Designing an antibody Fv against the mutator protein

How can antibody loops fit a surface where greasy side chains sit beside charged ones and bare backbone? That is the problem posed by this site on the mutator protein (7,8-dihydro-8-oxoguanine-triphosphatase), which takes in both helix and strand. All structures and binding effects here are computed, and none is measured.

Target: MTVRTPDPNPGWLSEGDLYEARSRLPMIYVEAVPVRLDPLGYVNEVGLLLQADDDASMIRSLVSGRVLYRETIRAALMRHIEKDLGPLALPQLPLSPVPFTVAEYFPAPSQTGFTDERQHAVSLAYVIPVTGECSPRQDALELTWMTPQEVLSPLVQAEFDGGRGELVKQALAFAGFNPA

Starting design: VH: EVQLQESGPSLVKPSQTLSLTCSVTGDSVTHSIQSWIRKFPGNKLEYMGYILINGRTSYHPSLKSRISITRDTSKNQYYLQLNSVTTEDTATYYCARFPQNYWGQGTSVTVSS VL: DIVLTQSPATLSVTPGDSVSLSCRASQSVGDFLHWYQQKSHESPRLLIKYATTRASGIPSRFSGSGSGTDFTLSINSVETEDFGMYFCQQDESDPLTFGGGTKLEIK

Backbone model:
């Protein structure tokens, strides 16, 4: 008996099918680094999610999720932005979004520096300006806005898992911010 | 508005364990880095250690054998435990929250027989 | 351990003077260097974060400069409320450390 809201995209997989797919295929993900821009177009704040880990621990995370069968990249980004930031986030997403990088996640530590113990995944990563009111969705997610300098600090970097701290560093290098 | 308040004994005997509590209101203790800092007589500050949102801790090397920082999310508190104290541990103890930079008012602890 | 050396240890000035406080790190801390003010019986108050960025609510007479190993806190036209202790602090690497402090006192 499921108690979760089903994924509205008809390409979703049951838990059993997802487990089997992860054992046989690289999975395709999108990740988004939500940003608020200053009037000059530089990144002023970065939106970071807090994800509960089962033992009263939290992990810094990003808007993310699978691209489903027959789903476009743009549709997947919009769906996961709404899922993680709510319907009023007002993302500025072009018609043909281009990732700032591709992160390759492996179940064991690798030369890529990206680790996800569940799967081998190829993640397309985007910087997404938002202008609306962001409210994290359920499942113990919280949203924190930090300045680029706060996010880049070694202390905050240590709170990321799976190499996502480095991913955020690359997002800031791509998008540009005013260090002072 | 996030607020931090230290509580605990003001006097501890040598060789005992110092136990302090930081009570956090206005946000969850798990949403930021929670730290303990102390100020010695003579206006010197020591960063004792911290606990990350993921529960990992880091301690000053000179304290590592006798310090513990823990938290309780249901009470929204985090704790300092310092074992085997000596008179050199006499200080004002602060809890602090970063990077947002919120500090408690500090609590004075004297270690004396 | 990164040692932060502050100089001078004490600085005696008249209100209205402009002053500079030095902090030197034993190895590079990039811009992960912060300045605090602490008055008697108060908690430390953040003045400057990340070497140059004034914290919210801090008057414009305070400014920070430097990167790497040499840092300066400047106070333009010292006011009577500015007297007290000033500390630099680095969070580039563990263990996190404070400088020894500079006391700003009335002449």
């Amino acid at each position: 008996m499921t108690v979760r809201t089903p994924d509205p995209n008809p390409g979703w997989l049951s838990e059993g099918d997802l487990y089997e797919a992860r054992s046989r295929l690289p999975m395709i993900y999108v990740e988004a680094v939500p940003v608020r821009l200053d009037p000059l177009g530089y990144v002023n704040e970065v939106g970071l999610l807090l994800q509960a880990d089962d033992d009263a621990s939290m992990i810094r995370s990003l808007v993310s999720g699978r691209v489903l069968y027959r789903e476009t990249i743009r549709a997947a980004l919009m769906r996961h932005i709404e899922k993680d930031l709510g319907p009023l986030a007002l993302p500025q997403l072009p018609l043909s979004p281009v990732p700032f990088t591709v992160a390759e996640y492996f179940p064991a530590p690798s030369q890529t520096g990206f680790t996800d113990e569940r799967q081998h995944a190829v993640s397309l990563a985007y910087v997404i300006p938002v202008t609306g009111e962001c409210s994290p969705r359920q499942d113990a997610l919280e949203l924190t806005w930090m300045t680029p300098q706060e996010v880049l600090s070694p202390l905050v970097q240590a709170e990321f898992d799976g190499g996502r701290g480095e991913l955020v560093k690359q997002a800031l290098a791509f998008a540009g911010f005013n260090p002072a | 508005e996030v607020q931090l308040q230290e509580s605990g004994p003001s006097l501890v005997k040598p060789s005992q364990t110092l136990s302090l509590t930081c009570s956090v209101t206005g946000d969850s203790v798990t949403h930021s880095i929670q730290s303990w800092i102390r100020k010695f007589p003579g206006n010197k500050l020591e960063y004792m250690g911290y606990i990350l949102i993921n529960g990992r801790t880091s301690y000053h090397p000179s304290l590592k054998s006798r310090i513990s920082i823990t938290r309780d999310t249901s009470k929204n508190q985090y704790y300092l435990q310092l074992n085997s104290v000596t008179t050199e541990d006499t200080a004002t103890y602060y809890c602090a929250r970063f990077p947002q930079n919120y500090w408690g008012q500090g609590t004075s602890v004297t270690v004396s027989s | 351990d990164i040692v932060l050396t502050q100089s001078p240890a004490t600085l005696s000035v008249t209100p209205g003077d402009s002053v500079s406080l030095s902090c030197r790190a034993s190895q590079s801390v990039g811009d992960f260097l912060h300045w605090y003010q602490q008055k008697s019986h108060e908690s430390p108050r953040l003045l400057i974060k990340y070497a140059t960025t004034r914290a919210s609510g801090i008057p414009s007479r305070f400014s920070g400069s430097g990167s790497g190993t040499d840092f300066t806190l400047s106070i333009n036209s010292v006011e009577t409320e500015d007297f007290g202790m000033y500390f630099c602090q680095q969070d580039e690497s563990d263990p996190l450390t404070f400088g020894g402090g500079t006391k700003l006192e009335i002449k």

Numbering runs sequentially along each chain, rather than by an antibody convention. Binder residues are marked heavy or light, and all others belong to the target. Each mutant is built on and compared with the template, the best design so far.

1. Does heavy N54->R, in CDR-H2, help or hurt? It hurts badly in the prediction, so the starting design stays the template. The asparagine makes a backbone-to-backbone hydrogen bond with M58, on a target strand. The mutant cannot be placed reliably, so its contacts are unknown, but a long, charged arginine may not fit where two backbones meet.

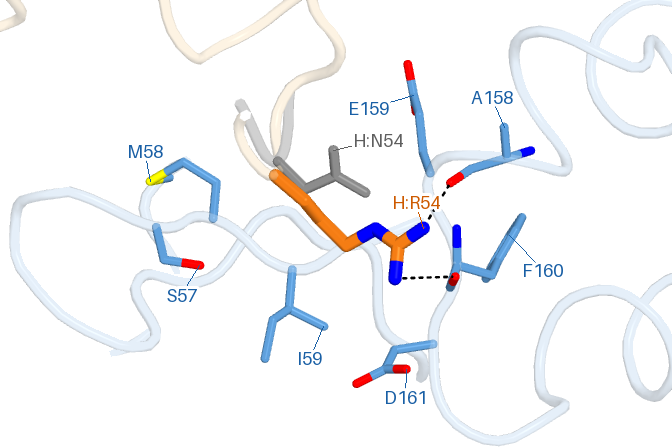
Heavy N54->R is shown near M58, A158 and E159, with the old side chain gray, the new one orange and target residues blue. Here and below, any dashes link polar atoms that lie close in one sampled model; a bond that most other predictions lack is treated as absent in the text.

2. What would you expect from heavy Y50->G with heavy R56->F, both in CDR-H2? Expect much weaker binding, and no change of template. The tyrosine rests against L155, and the arginine hydrogen-bonds to the A158 backbone. Glycine offers no ring and phenylalanine no side-chain donor, but without a trustworthy model of the complex, neither can be singled out.

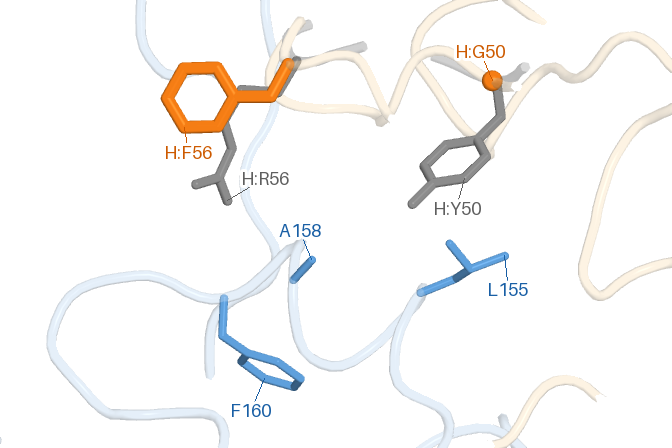
Heavy Y50->G and heavy R56->F are shown with L155, A158 and F160.

3. Would heavy I53->T in CDR-H2, with light D91->E in CDR-L3, help or hurt the interaction? They are predicted to help, and both enter the template. Threonine keeps the backbone pairing with M58 and trades some of isoleucine's packing for hydrogen bonds to E159 and the M58 backbone. Where aspartate only grazes the target, the longer glutamate hydrogen-bonds to S153 and touches L155. Heavy R56 also gains a salt bridge with D161. Either mutation could account for the gain.

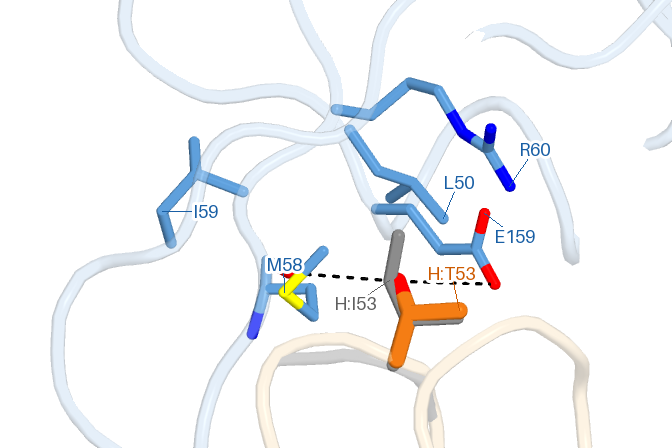
Heavy I53->T is shown with L50, M58, I59, R60 and E159.

4. Do heavy I33->H (CDR-H1), light F32->Y (CDR-L1) and light Y50->H (CDR-L2) help or hurt? They hurt predicted binding severely and are dropped. Heavy H33 still meets L155, though with a more polar group. Light Y32 gains a hydrogen bond to the Q149 backbone but leaves P154, and light H50 keeps Q149 but loses E150. Light E91 also loses its bond to S153. The cost cannot be divided among the three.

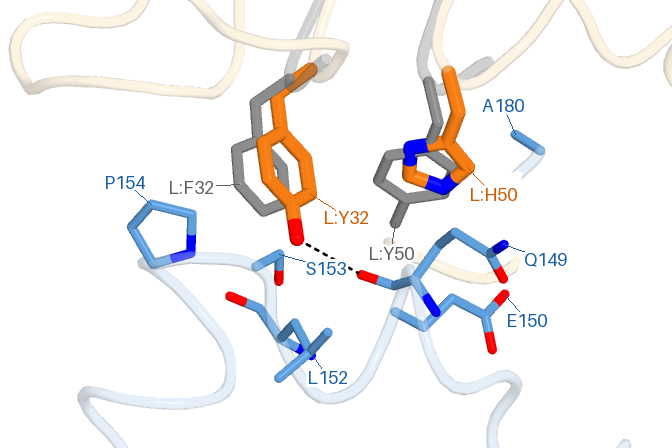
Light F32->Y and light Y50->H are shown with Q149, E150, L152, S153 and P154.

5. What would you expect from heavy I33->L with light Y50->G? Expect weaker binding, so the template stands. Leucine touches L155 just as isoleucine does, while glycine removes the ring lying against Q149 and E150. That missing surface is a plausible cause, although leucine's different branching may contribute.

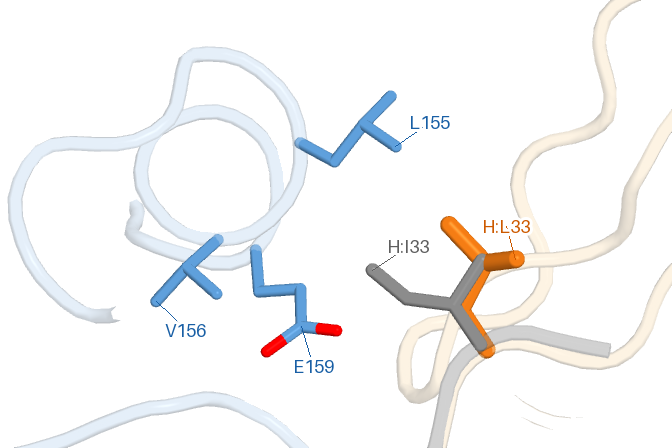
Heavy I33->L is shown with L155, V156 and E159.

6. Would heavy I33->P alone help or hurt? It helps in the model and is carried forward. The template's isoleucine contacts only L155, whereas proline contacts E159 too. Heavy L52 now reaches L155, and heavy T53 adds a backbone hydrogen bond to E159. Proline's compact ring restricts the backbone, which may settle the neighboring loops against the target helix.

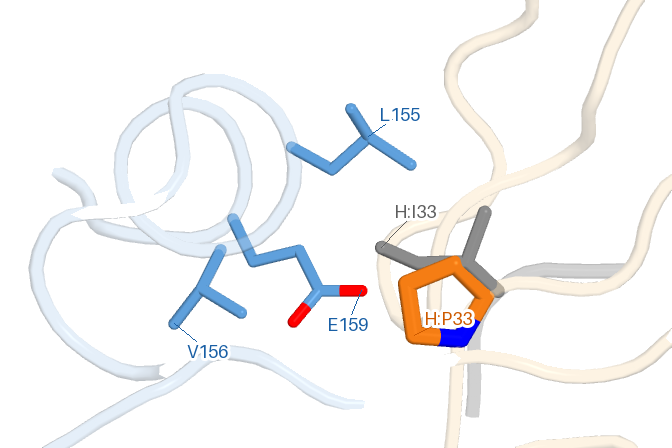
Heavy I33->P is shown with L155, V156 and E159.

7. Does heavy P33->V, with heavy L52->Q in CDR-H2, help or hurt? The pair hurts greatly, by prediction, and is discarded. Valine only brushes L155 and E159, which proline contacts well. Glutamine exchanges leucine's packing against L155, A158 and E159 for a hydrogen bond to the L155 backbone, and heavy T53 loses its bonds to E159. The new polar link seems poor compensation for so much lost contact.

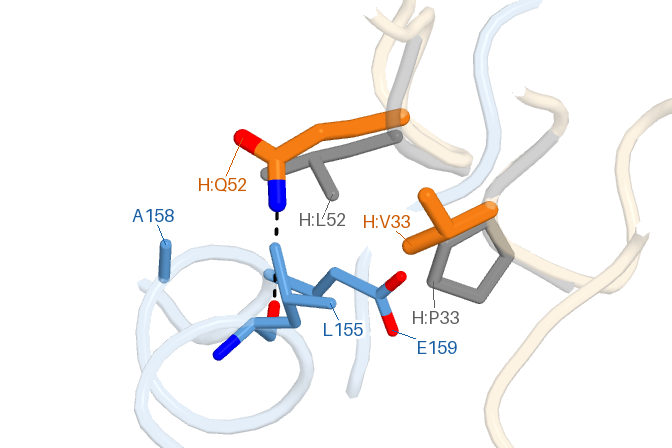
Heavy P33->V and heavy L52->Q are shown with L155, A158 and E159.

8. What would you expect from the reversal light E91->D? Expect weaker binding, so glutamate stays. Aspartate has the same charge but is one carbon shorter. It loses both the S153 hydrogen bond and the L155 contact, and merely skims P154. This single change suggests that reach matters here.

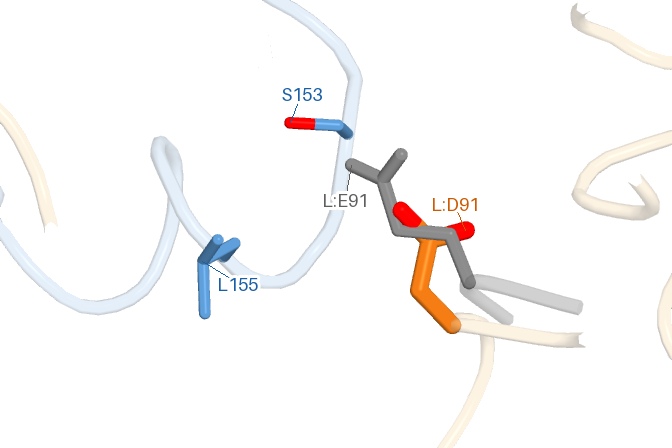
Light E91->D is shown with S153 and L155.

9. Would heavy S32->T (CDR-H1), heavy L52->V and light T53->Y (CDR-L2) help or hurt? They hurt in the model, and none is kept. Heavy T32, like serine, hardly reaches E159, and valine retains leucine's partners. Light Y53 exchanges a faint touch on Q149 for contact with A180. Elsewhere, light F32 loses P154 and light L96 loses L155. Those losses may matter, but the mutated residues' own contacts do not explain the decline.

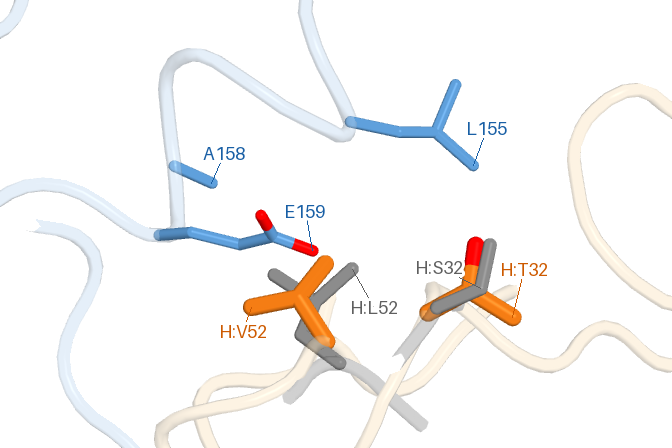
Heavy S32->T and heavy L52->V are shown with L155, A158 and E159.

10. Do heavy T53->I, heavy F98->W (CDR-H3) and light D31->F (CDR-L1) help or hurt? They help predicted binding, and all three join the template. Isoleucine gives up threonine's side-chain hydrogen bonds but keeps the backbone ones and lies against M58, I59, R60 and E159. Tryptophan retains phenylalanine's contacts with E150, S153 and V156, adding M146 and L155. Light F31 covers Q149 and L152, where aspartate makes little contact. Burying more nonpolar surface probably pays, though each mutation's share is unknown.

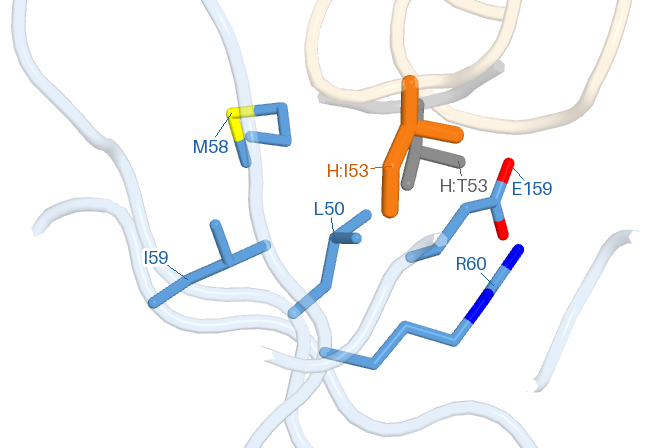
Heavy T53->I is shown with L50, M58, I59, R60 and E159.

11. What would you expect from light Y50->F? Expect roughly unchanged binding, and the template keeps tyrosine. Either ring sits against Q149 and E150, so the hydroxyl appears dispensable. Light K49 gains a salt bridge with E150 while heavy W98 loses M146, with no clear net effect.

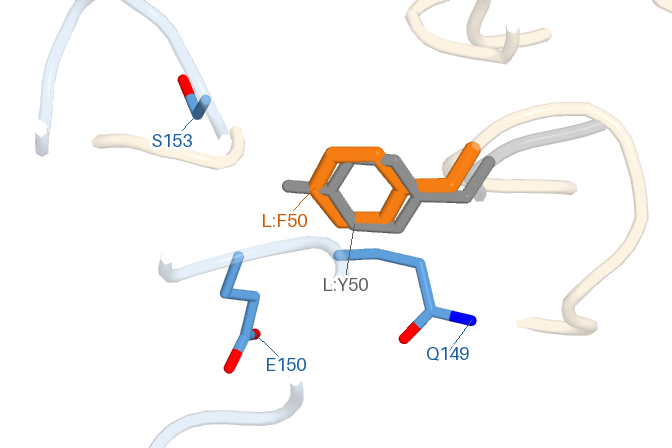
Light Y50->F is shown with Q149, E150 and S153.

12. Would heavy R56->I help or hurt? Neither, really, according to the model, so arginine remains. Isoleucine loses the hydrogen bond to the A158 backbone and scarcely touches that residue, suggesting that the bond is worth little. This casts suspicion on heavy Y50->G in the second mutant, although both the template and the replacement for heavy R56 differ there.

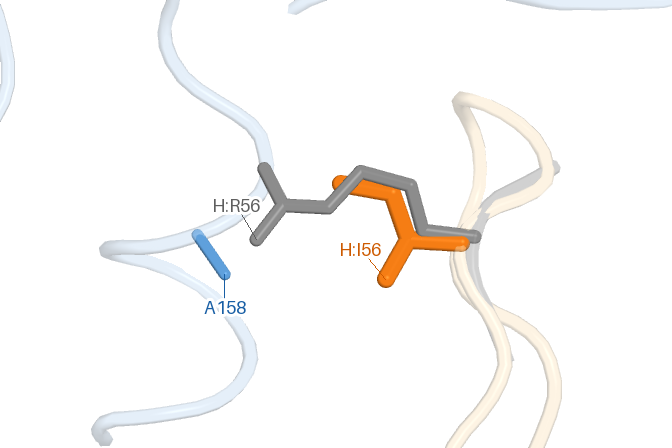
Heavy R56->I is shown with A158.

13. Does light E91->M help or hurt? It hurts predicted binding and is not adopted. Methionine is long enough to touch L155 but loses the hydrogen bond to S153, and heavy W98 also slips off S153. Taken with the aspartate result, this suggests that the position needs both length and a polar tip.

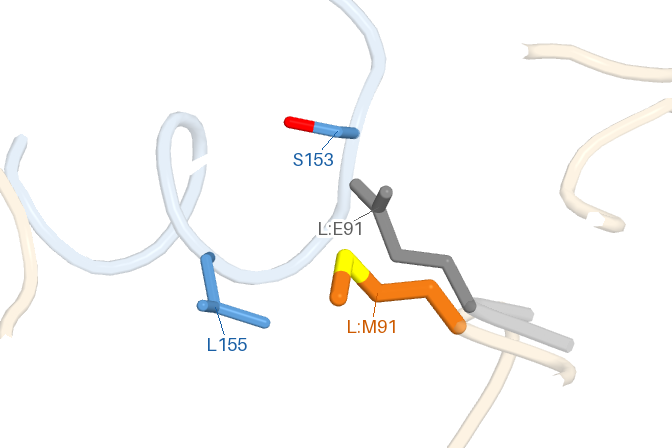
Light E91->M is shown with S153 and L155.

14. What would you expect from heavy L52->I with light F32->Y? Expect far weaker binding, leaving the template unchanged. Isoleucine, branched nearer the backbone, keeps A158 and E159 but loses L155. Tyrosine keeps phenylalanine's partners and adds hydrogen bonds to the backbone of L152 and S153, while heavy W98 loses S153. These modest shifts do not fully explain so large a drop, and either mutation could be responsible.

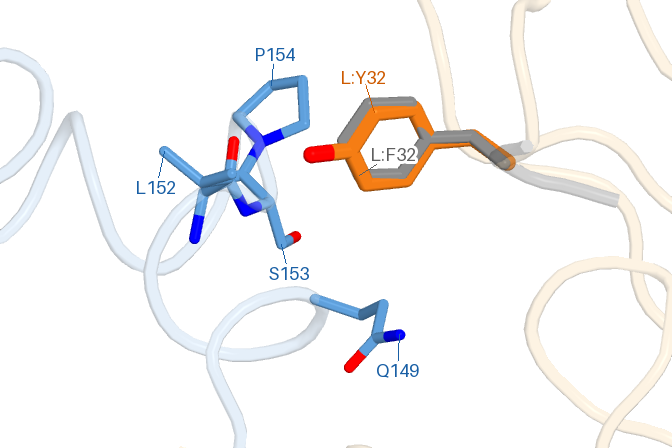
Light F32->Y is shown with Q149, L152, S153 and P154.

The best design overall is the tenth mutant, which carries heavy I33->P, heavy F98->W, light D31->F and light D91->E, with heavy I53 restored. It is predicted to bind far better than the start, through a confidently modelled interface.

Final design: VH: EVQLQESGPSLVKPSQTLSLTCSVTGDSVTHSPQSWIRKFPGNKLEYMGYILINGRTSYHPSLKSRISITRDTSKNQYYLQLNSVTTEDTATYYCARWPQNYWGQGTSVTVSS VL: DIVLTQSPATLSVTPGDSVSLSCRASQSVGFFLHWYQQKSHESPRLLIKYATTRASGIPSRFSGSGSGTDFTLSINSVETEDFGMYFCQQEESDPLTFGGGTKLEIK

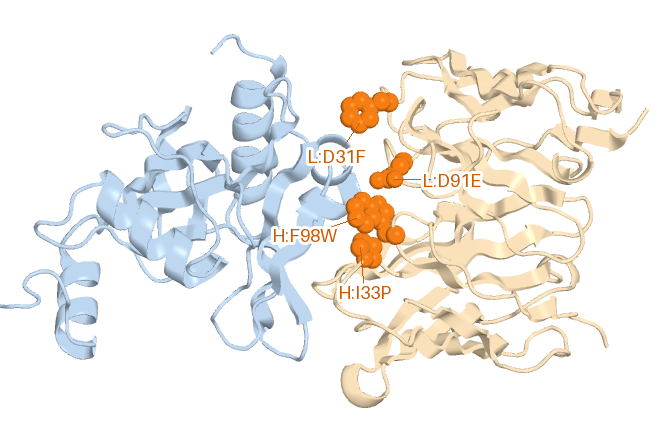
The whole final complex is shown with the target pale blue, the binder pale orange and side chains that differ from the start as orange spheres.

For this target, the predictions favor close, largely nonpolar packing around L155, supplied by heavy P33, heavy Y50, heavy L52, heavy W98 and light L96. Aromatic rings at light 31, 32 and 50 cover the stretch from Q149 to P154. Among polar contacts, they favor a glutamate at light 91 that reaches S153, and backbone pairing of heavy 53 and 54 with M58. Heavy 56 tolerates isoleucine, and light 50 accepts phenylalanine.

The predictions argue against arginine at heavy 54 and against aspartate or methionine at light 91. Mutants that replace heavy L52, put tyrosine at light 32, or cut either chain's Y50 to glycine also fare poorly, though those changes only appear in combinations. An added hydrogen bond is no guarantee of better predicted binding.